A lysine on an exposed loop marks one edge of this site on bL17, a protein of the bacterial large ribosomal subunit. Beside it runs a helix bearing small alanines and larger nonpolar side chains, with many basic residues nearby.

The target sequence: MRHRKSGRKLKRTASHRKALLIALSTALLRHKKIRTTVAKAKETRMFVEKLITRAKNAVAHEGEKKNVHARRQVARYIKDRDVVKELFNEIAPKVATRPGGYTRVVKLGQRHGDGAEVAVLELVDYNTGQAAQKPKKEEKKKKEQAEEKK

The starting design, a helical minibinder of 92 residues: DDDEDEEDEEVYEKFLEELSRFVIELIDILKEAKRKGLSREEVKRKLRRLGREYARRFDRRFPDFFERRGYDVDFEELMREIEEVFIDMLHQ

Folding the sequences together gives this model.
């Protein structure tokens, strides 16, 4: 018989992960492009594409009136009203002809320092089709400060 | 042994509302930085400061939620994970 690990209930570590995915999805919908680890990008893509599909299907059937139910369903996760409005008013119409594939994950290779695999997650129709973009390496030249004498 | 699933969801929704505000403020910092030409290092500092401020806010607002339910959610860690995405976006 399993013990409850918290002395009361099962651990709720899924809440941390879900909160992270919701935050990243919000960032993606607003900014159109985010950069994170490959694992986080793939999970975020799966989560956010469900939201985009719901918005796309709702908008496709909205002739005379808005689908308030679909907006409420999305708002269970995306709490910023302006982001929800943007999803339904701007993003959904822009992807209306797509059967799926509203986002893509573009791998960038390993990051210096920690070696994490990094990717760009982006909305396909908001990027001009540019391939994976490597960040410009900041090259700090070691500079001897020419010090003015007092 | 009554699960308080309804209370848990209500508190979790308030947490998500505050988390959403954090994300939007991070985006606003990026937009301001672009408009004003702030240096990369200045922007990093602004992003990290905001993350620490929200972590403290969450510690103050939701301490019983995590302790009582045995969550392993560290607000500082969560904020750092989110802000790192925005810091990585500065490397375009």
């Amino acid at each position: 018989m399993r013990h409850r690990k918290s002395g009361r209930k099962l651990k709720r570590t899924a809440s941390h992960r879900k909160a992270l995915l919701i935050a990243l999805s919000t960032a993606l919908l607003r900014h159109k492009k985010i950069r994170t680890t490959v694992a986080k990008a793939k999970e975020t893509r799966m989560f956010v594409e469900k939201l985009i599909t719901r918005a796309k299907n709702a908008v496709a059937h909205e002739g005379e009136k808005k689908n308030v139910h679909a907006r409420r369903q999305v708002a269970r996760y995306i709490k910023d009203r302006d982001v929800v409005k943007e999803l339904f008013n701007e993003i959904a119409p822009k992807v209306a002809t797509r059967p799926g594939g509203y986002t893509r994950v573009v791998k960038l290779g390993q990051r210096h320092g920690d070696g994490a695999e990094v990717a760009v997650l982006e909305l396909v129709d908001y990027n001009t089709g540019q391939a994976a973009q490597k960040p410009k390496k900041e090259e700090k030249k070691k500079k001897e400060q020419a010090e003015e004498k007092k | 042994d009554d699960d308080e699933d309804e209370e848990d969801e209500e508190v979790y929704e308030k947490f998500l509302e505050e988390l959403s505000r954090f994300v939007i403020e991070l985006i606003d910092i990026l937009k301001e930085a672009k408009r004003k030409g702030l240096s990369r290092e200045e922007v990093k500092r602004k992003l990290r400061r905001l993350g620490r401020e929200y972590a403290r806010r969450f510690d103050r607002r939701f301490p019983d939620f995590f302790e009582r339910r045995g969550y392993d959610v560290d607000f500082e860690e969560l904020m750092r994970e989110i802000e790192e995405v925005f810091i990585d976006m500065l490397h375009q």

All structures and outcomes here are computed predictions, and no binding has been measured. Each mutant is made from the baseline, the best design so far, and compared with it.

## Positions 15 and 71

What does F15L/Y71R do to the starting design? The modelled interaction stays about as strong, so the baseline stands. In the binder's first helix, Phe15 rests on the target's Ala19, whereas leucine finds no lasting contact. In a binder loop, Tyr71 lies against the target's Ser15, whereas arginine only grazes its Thr13. The binder also shifts, and neither original contact seems essential here.

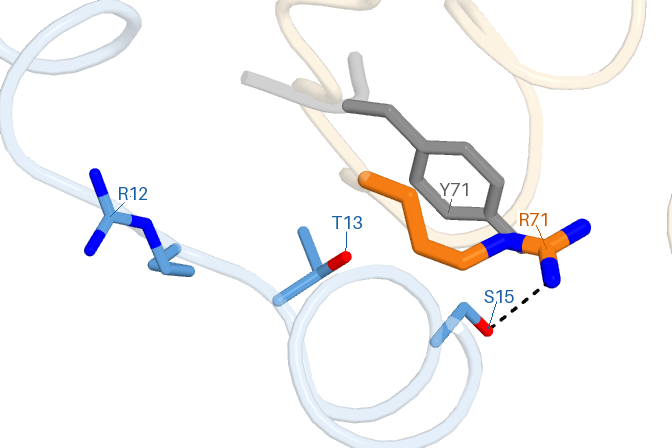
Y71R near the target's Arg12, Thr13 and Ser15, with the old side chain gray, the new one orange and target residues blue. In every panel, a dashed line is a polar contact in that particular model; the discussion ignores those that don't recur across predictions.

## Position 16

How does L16D, in the first helix, fare? This mutant is expected to be a far weaker binder. Leu16 sits against the target's Ile22 and its loop lysine, Lys79, but with aspartate the binder has no reliable placement. Although a negative charge might seem to suit lysine, the spot probably needs a nonpolar side chain to cover the isoleucine and the lysine's hydrocarbon stem.

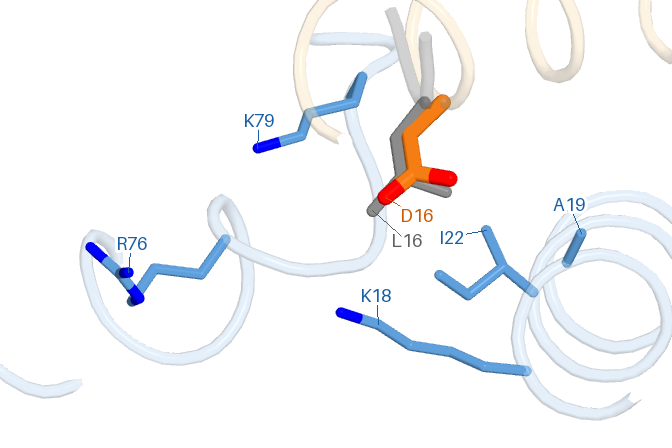
L16D with the target's Lys18, Ala19, Ile22, Arg76 and Lys79.

## Positions 16 and 19

What happens with L16I/L19E? The modelled interaction gets much weaker, and no dependable arrangement emerges. Isoleucine keeps position 16 nonpolar but changes its shape. A helical turn away, glutamate replaces Leu19, which covers the target's Ala19 and Ala23. Burying a charge against methyl groups is a plausible cause, though the two mutations cannot be judged separately.

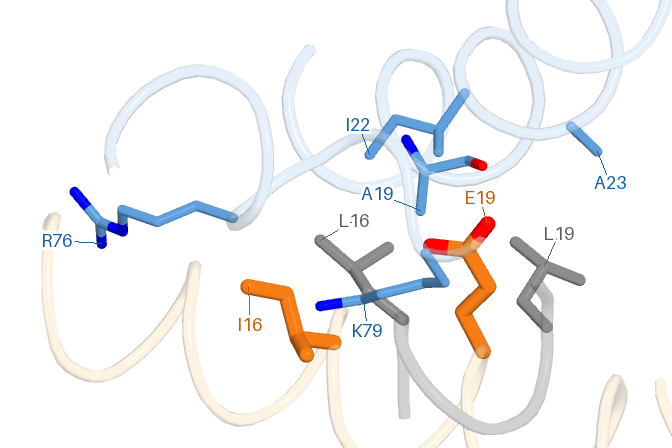
L16I/L19E with the target's Ala19, Ile22, Ala23, Arg76 and Lys79.

## Position 31

What follows from K31Y, farther along the first helix? The mutant is expected to be a weaker binder and is set aside. The binder's Lys31 has no regular partner, while tyrosine leans on the target's His31 and hydrogen-bonds to it. These contacts do not explain the loss, and they show that touching more of the target need not help.

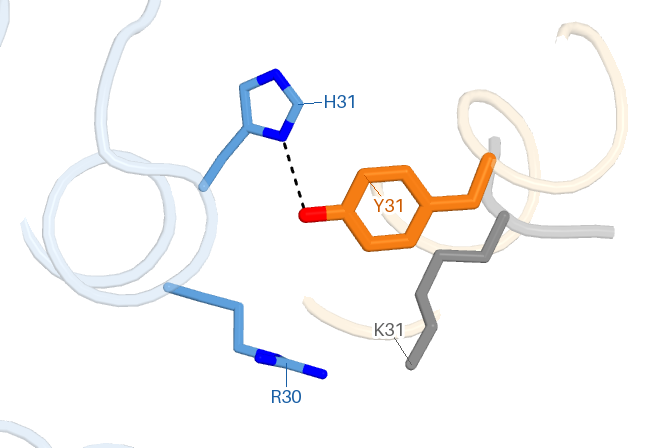
K31Y beside the target's Arg30 and His31.

## Positions 20 and 40

How does S20T/R40F compare with the baseline? The modelled interaction is essentially unchanged, and neither mutation is kept. The binder's Ser20 touches the target's Lys79 and hydrogen-bonds to the backbone of its Asp80. Threonine touches both but lacks that bond. Position 40, in the second helix, engages the target with neither side chain. The binder's His91 gains a backbone hydrogen bond with the target's Arg35, which may offset the lost one.

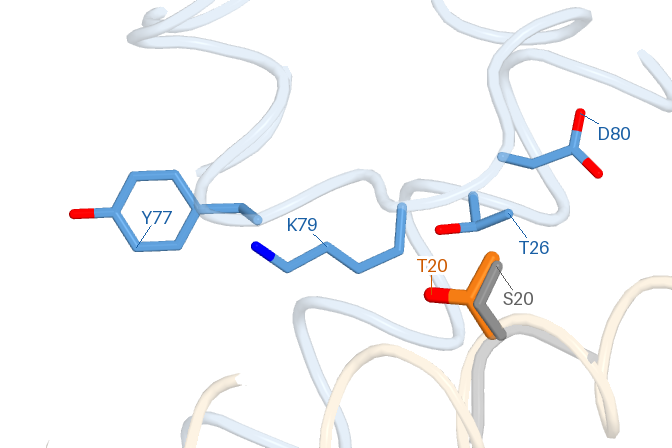
S20T with the target's Thr26, Tyr77, Lys79 and Asp80.

## Positions 19 and 71

Is L19Q/Y71W a stronger or a weaker binder? It is expected to be far weaker, with no trustworthy position on the target. Glutamine puts a polar amide where Leu19 meets the target's alanines, and tryptophan enlarges the ring that lies by the target's Ser15. Either could be responsible, but this mutant shares the loss of Leu19 with L16I/L19E, which suggests that even an uncharged polar group suits that patch poorly.

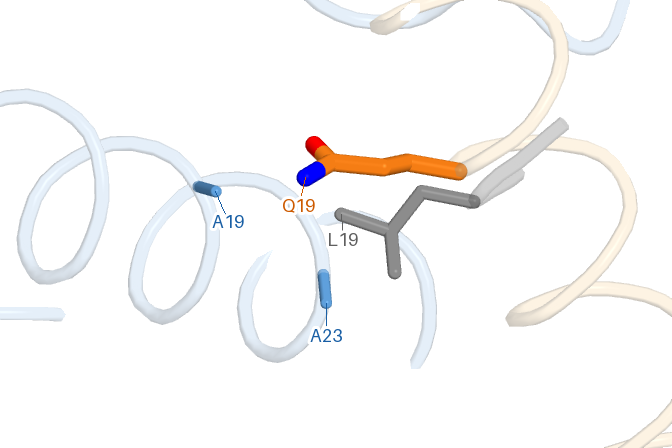
L19Q, laid onto the earlier design's pose, with the target's Ala19 and Ala23.

## Positions 13 and 27

What comes of E13Q/I27F, both in the first helix? The modelled interaction gets stronger, and this mutant becomes the baseline. Glu13 forms a salt bridge with the target's Lys79. Glutamine hydrogen-bonds to that lysine instead, and also rests on the target's Arg76 and bonds to its backbone. Unlike a carboxylate, an amide can both donate and accept hydrogen bonds.

Ile27 reaches the target's Arg30, while the broader phenylalanine spreads over its Ala27, Arg30 and His31. As the binder shifts, its Glu84 gains a salt bridge with the target's Arg111, and its Val23 leaves the target's Thr26. This mutant alone cannot show which mutation matters more.

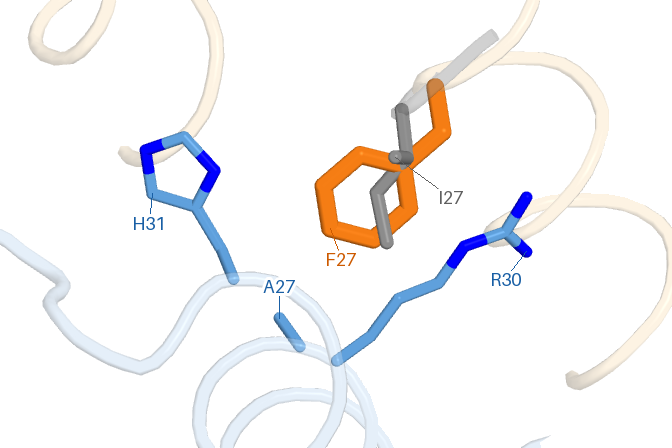
I27F with the target's Ala27, Arg30 and His31.

## Positions 71 and 84

What is the effect of Y71L/E84K on this baseline? A weaker binder is expected, so both mutations are dropped. Tyr71 now lies against the target's Lys11 and Ser15, and leucine moves onto its Thr13, Ser15 and His16. In the fourth helix, Lys84 gives up the salt bridge to the target's Arg111. The binder shifts, and its Glu81 loses a hydrogen bond to the target's His16. Adding positive charge near a basic surface may hurt, but the leucine could contribute too.

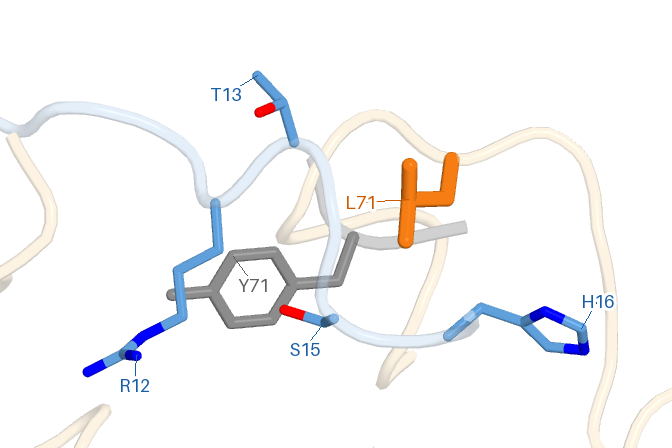
Y71L, with the old binder laid onto the new pose, near the target's Arg12, Thr13, Ser15 and His16.

## Position 71

What does Y71E do on its own? It is expected to make a stronger binder and joins E13Q/I27F in the baseline. Where tyrosine simply rests on the target's Lys11 and Ser15, glutamate settles against its Arg12, Thr13 and Ser15, hydrogen-bonding to the Ser15 side chain and the backbone of Ser15 and His16. These residues lie at the start of a target helix, where exposed backbone NH groups welcome a carboxylate, so helix capping probably explains the gain.

The binder's Tyr12 also picks up contacts with the target's Lys18 and Ala19. The salt bridge from the binder's Glu84 disappears, suggesting that it is dispensable.

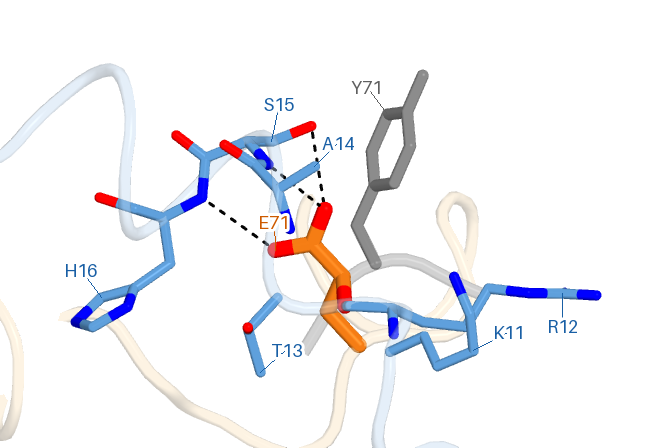
Y71E with the target's stretch from Lys11 to His16.

## Positions 15 and 72

Where does F15I/D72M leave the design? The modelled interaction gets far weaker. Isoleucine loses the contact of Phe15 with the target's Ala19. In the binder's loop, Asp72 touches the target's Lys9, but methionine merely brushes its Arg12 and His16. Next door, Glu71 loses contacts with the target's Thr13, Ser15 and His16 backbone. Since F15L gives up the same alanine contact in a mutant with little net change, the disturbed cap is the likelier cause, though neither mutation is tested alone.

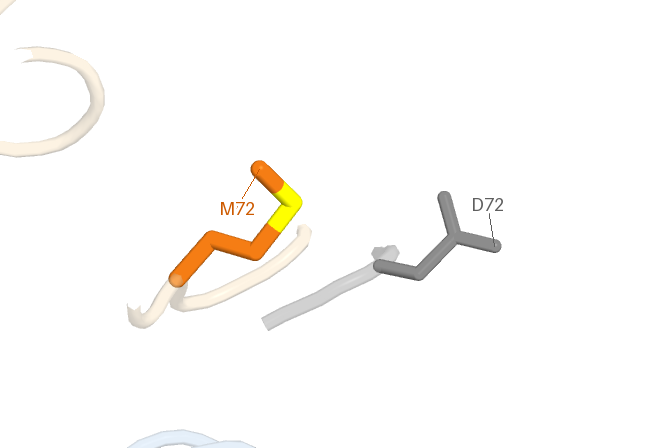
D72M, with the old binder laid onto the new pose and no target residue near enough to draw.

## Position 20

How does S20Y perform? The mutant is expected to be a weaker binder. Tyrosine still touches the target's Lys79 and Asp80 but lacks serine's backbone hydrogen bond, and the binder's Glu84 regains its salt bridge. Threonine also lacks that hydrogen bond without an overall cost in its mutant, so the ring's bulk may be the greater problem.

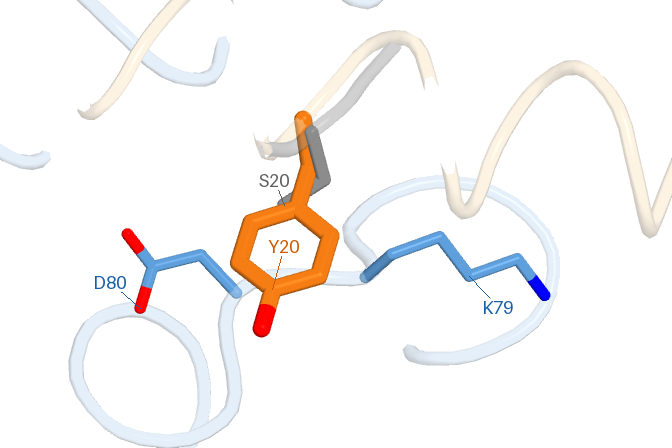
S20Y beside the target's Lys79 and Asp80.

## Positions 24 and 67

What results from I24S/E67K? The modelled interaction holds about level, and the baseline stays. In the first helix, Ile24 rests on the target's Asp80, whereas serine just skims its Arg30. In the third helix, lysine loses the salt bridge between Glu67 and the target's Arg2. Both original contacts appear to contribute little.

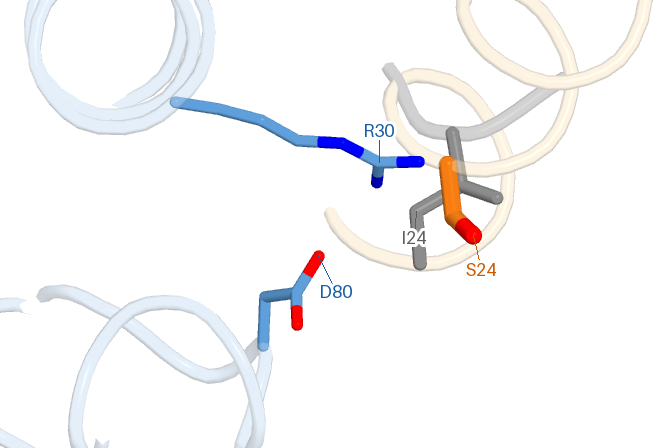
I24S near the target's Arg30 and Asp80.

## Position 92

What about Q92E, at the binder's C-terminus? The mutant is expected to bind about as well and is not adopted. Glutamine hardly reaches the target's Arg35, and glutamate has no consistent partner. A negative charge at a chain end probably offers little unless it is held near a complementary group.

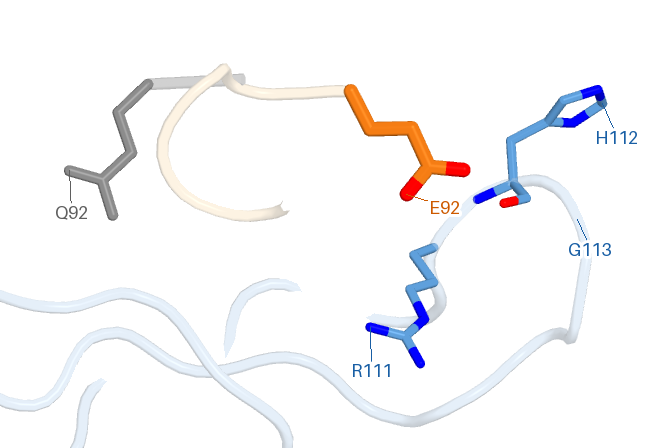
Q92E, with the old binder laid onto the new pose, near the target's Arg111, His112 and Gly113.

## Position 24

How does the design respond to I24M? Predicted binding is much the same, so isoleucine stays. The more flexible methionine rests on the target's Asp80 just as isoleucine does. Together with the serine mutant, this suggests a permissive position.

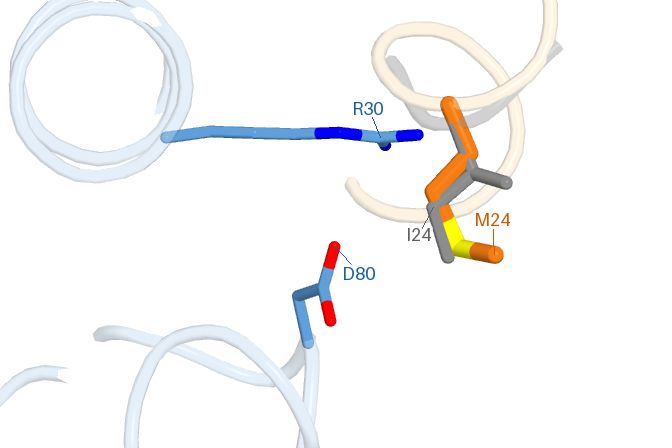
I24M with the target's Arg30 and Asp80.

## Position 27

What is the outcome of F27D? The modelled interaction gets neither stronger nor weaker to any clear degree, and Phe27 remains. Aspartate trades the ring's contact with the target's Ala27, Arg30 and His31 for a hydrogen bond to that histidine. Either this partly polar patch accepts both kinds of contact, or the gain from E13Q/I27F owes more to Gln13.

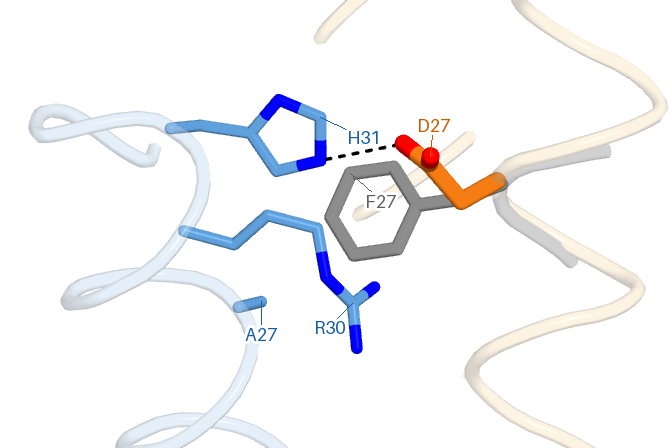
F27D with the target's Ala27, Arg30 and His31.

## Position 19

What does L19G bring about? This mutant is expected to be a much weaker binder. Leu19 covers the target's Ala19, and glycine has no side chain to offer. The binder's Leu16 and Leu78 now touch that alanine, but its Tyr12 loses contacts with the target's Ser15, Lys18 and Ala19. Glycine probably leaves a cavity and may loosen the helix. As a lone mutation, it supports the inference from the glutamate and glutamine mutants that this position needs nonpolar bulk.

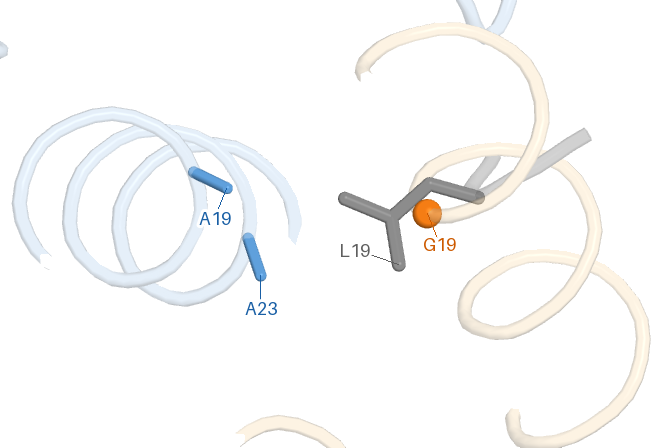
L19G beside the target's Ala19 and Ala23.

## What the target wants

The best design overall carries E13Q/I27F/Y71E. It is expected to be a far stronger binder than the starting design, and its interface is modelled with confidence.

Its sequence: DDDEDEEDEEVYQKFLEELSRFVIELFDILKEAKRKGLSREEVKRKLRRLGREYARRFDRRFPDFFERRGEDVDFEELMREIEEVFIDMLHQ

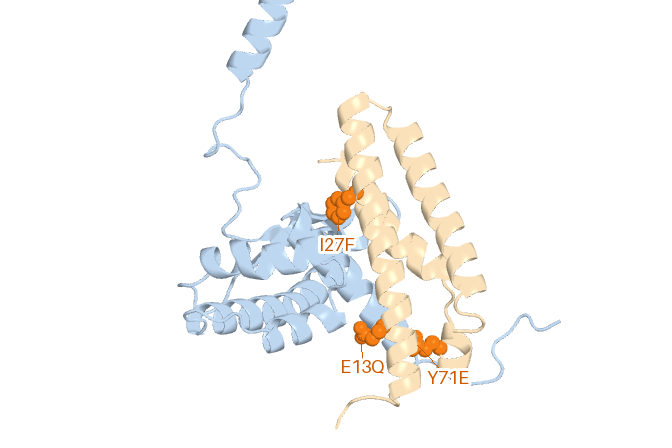
The whole final complex, with the target pale blue, the binder pale orange and the side chains that differ from the start as orange spheres.

The predictions favor a nonpolar center, with the binder's Leu16 and Leu19 against the target's Ile22 and Ala19. The binder's Leu78, Ile82, Val85 and Met89 extend that surface, although no mutant tests them. Around it, they favor well-placed hydrogen bonds: the binder's Glu71 at the start of the target helix, probably helped by the neighboring Asp72, and its Gln13 by the target's Arg76 and Lys79, though glutamine is never tested alone.

Binder position 20 appears to need a small side chain, while positions 24, 27 and 92 accept some variety. The changes to avoid are aspartate at 16, glycine or probably any polar residue at 19, and tyrosine at 20 or 31. Although the target is basic, the predictions favor a negative charge where it has a precise partner, and give no sign that adding one just anywhere helps.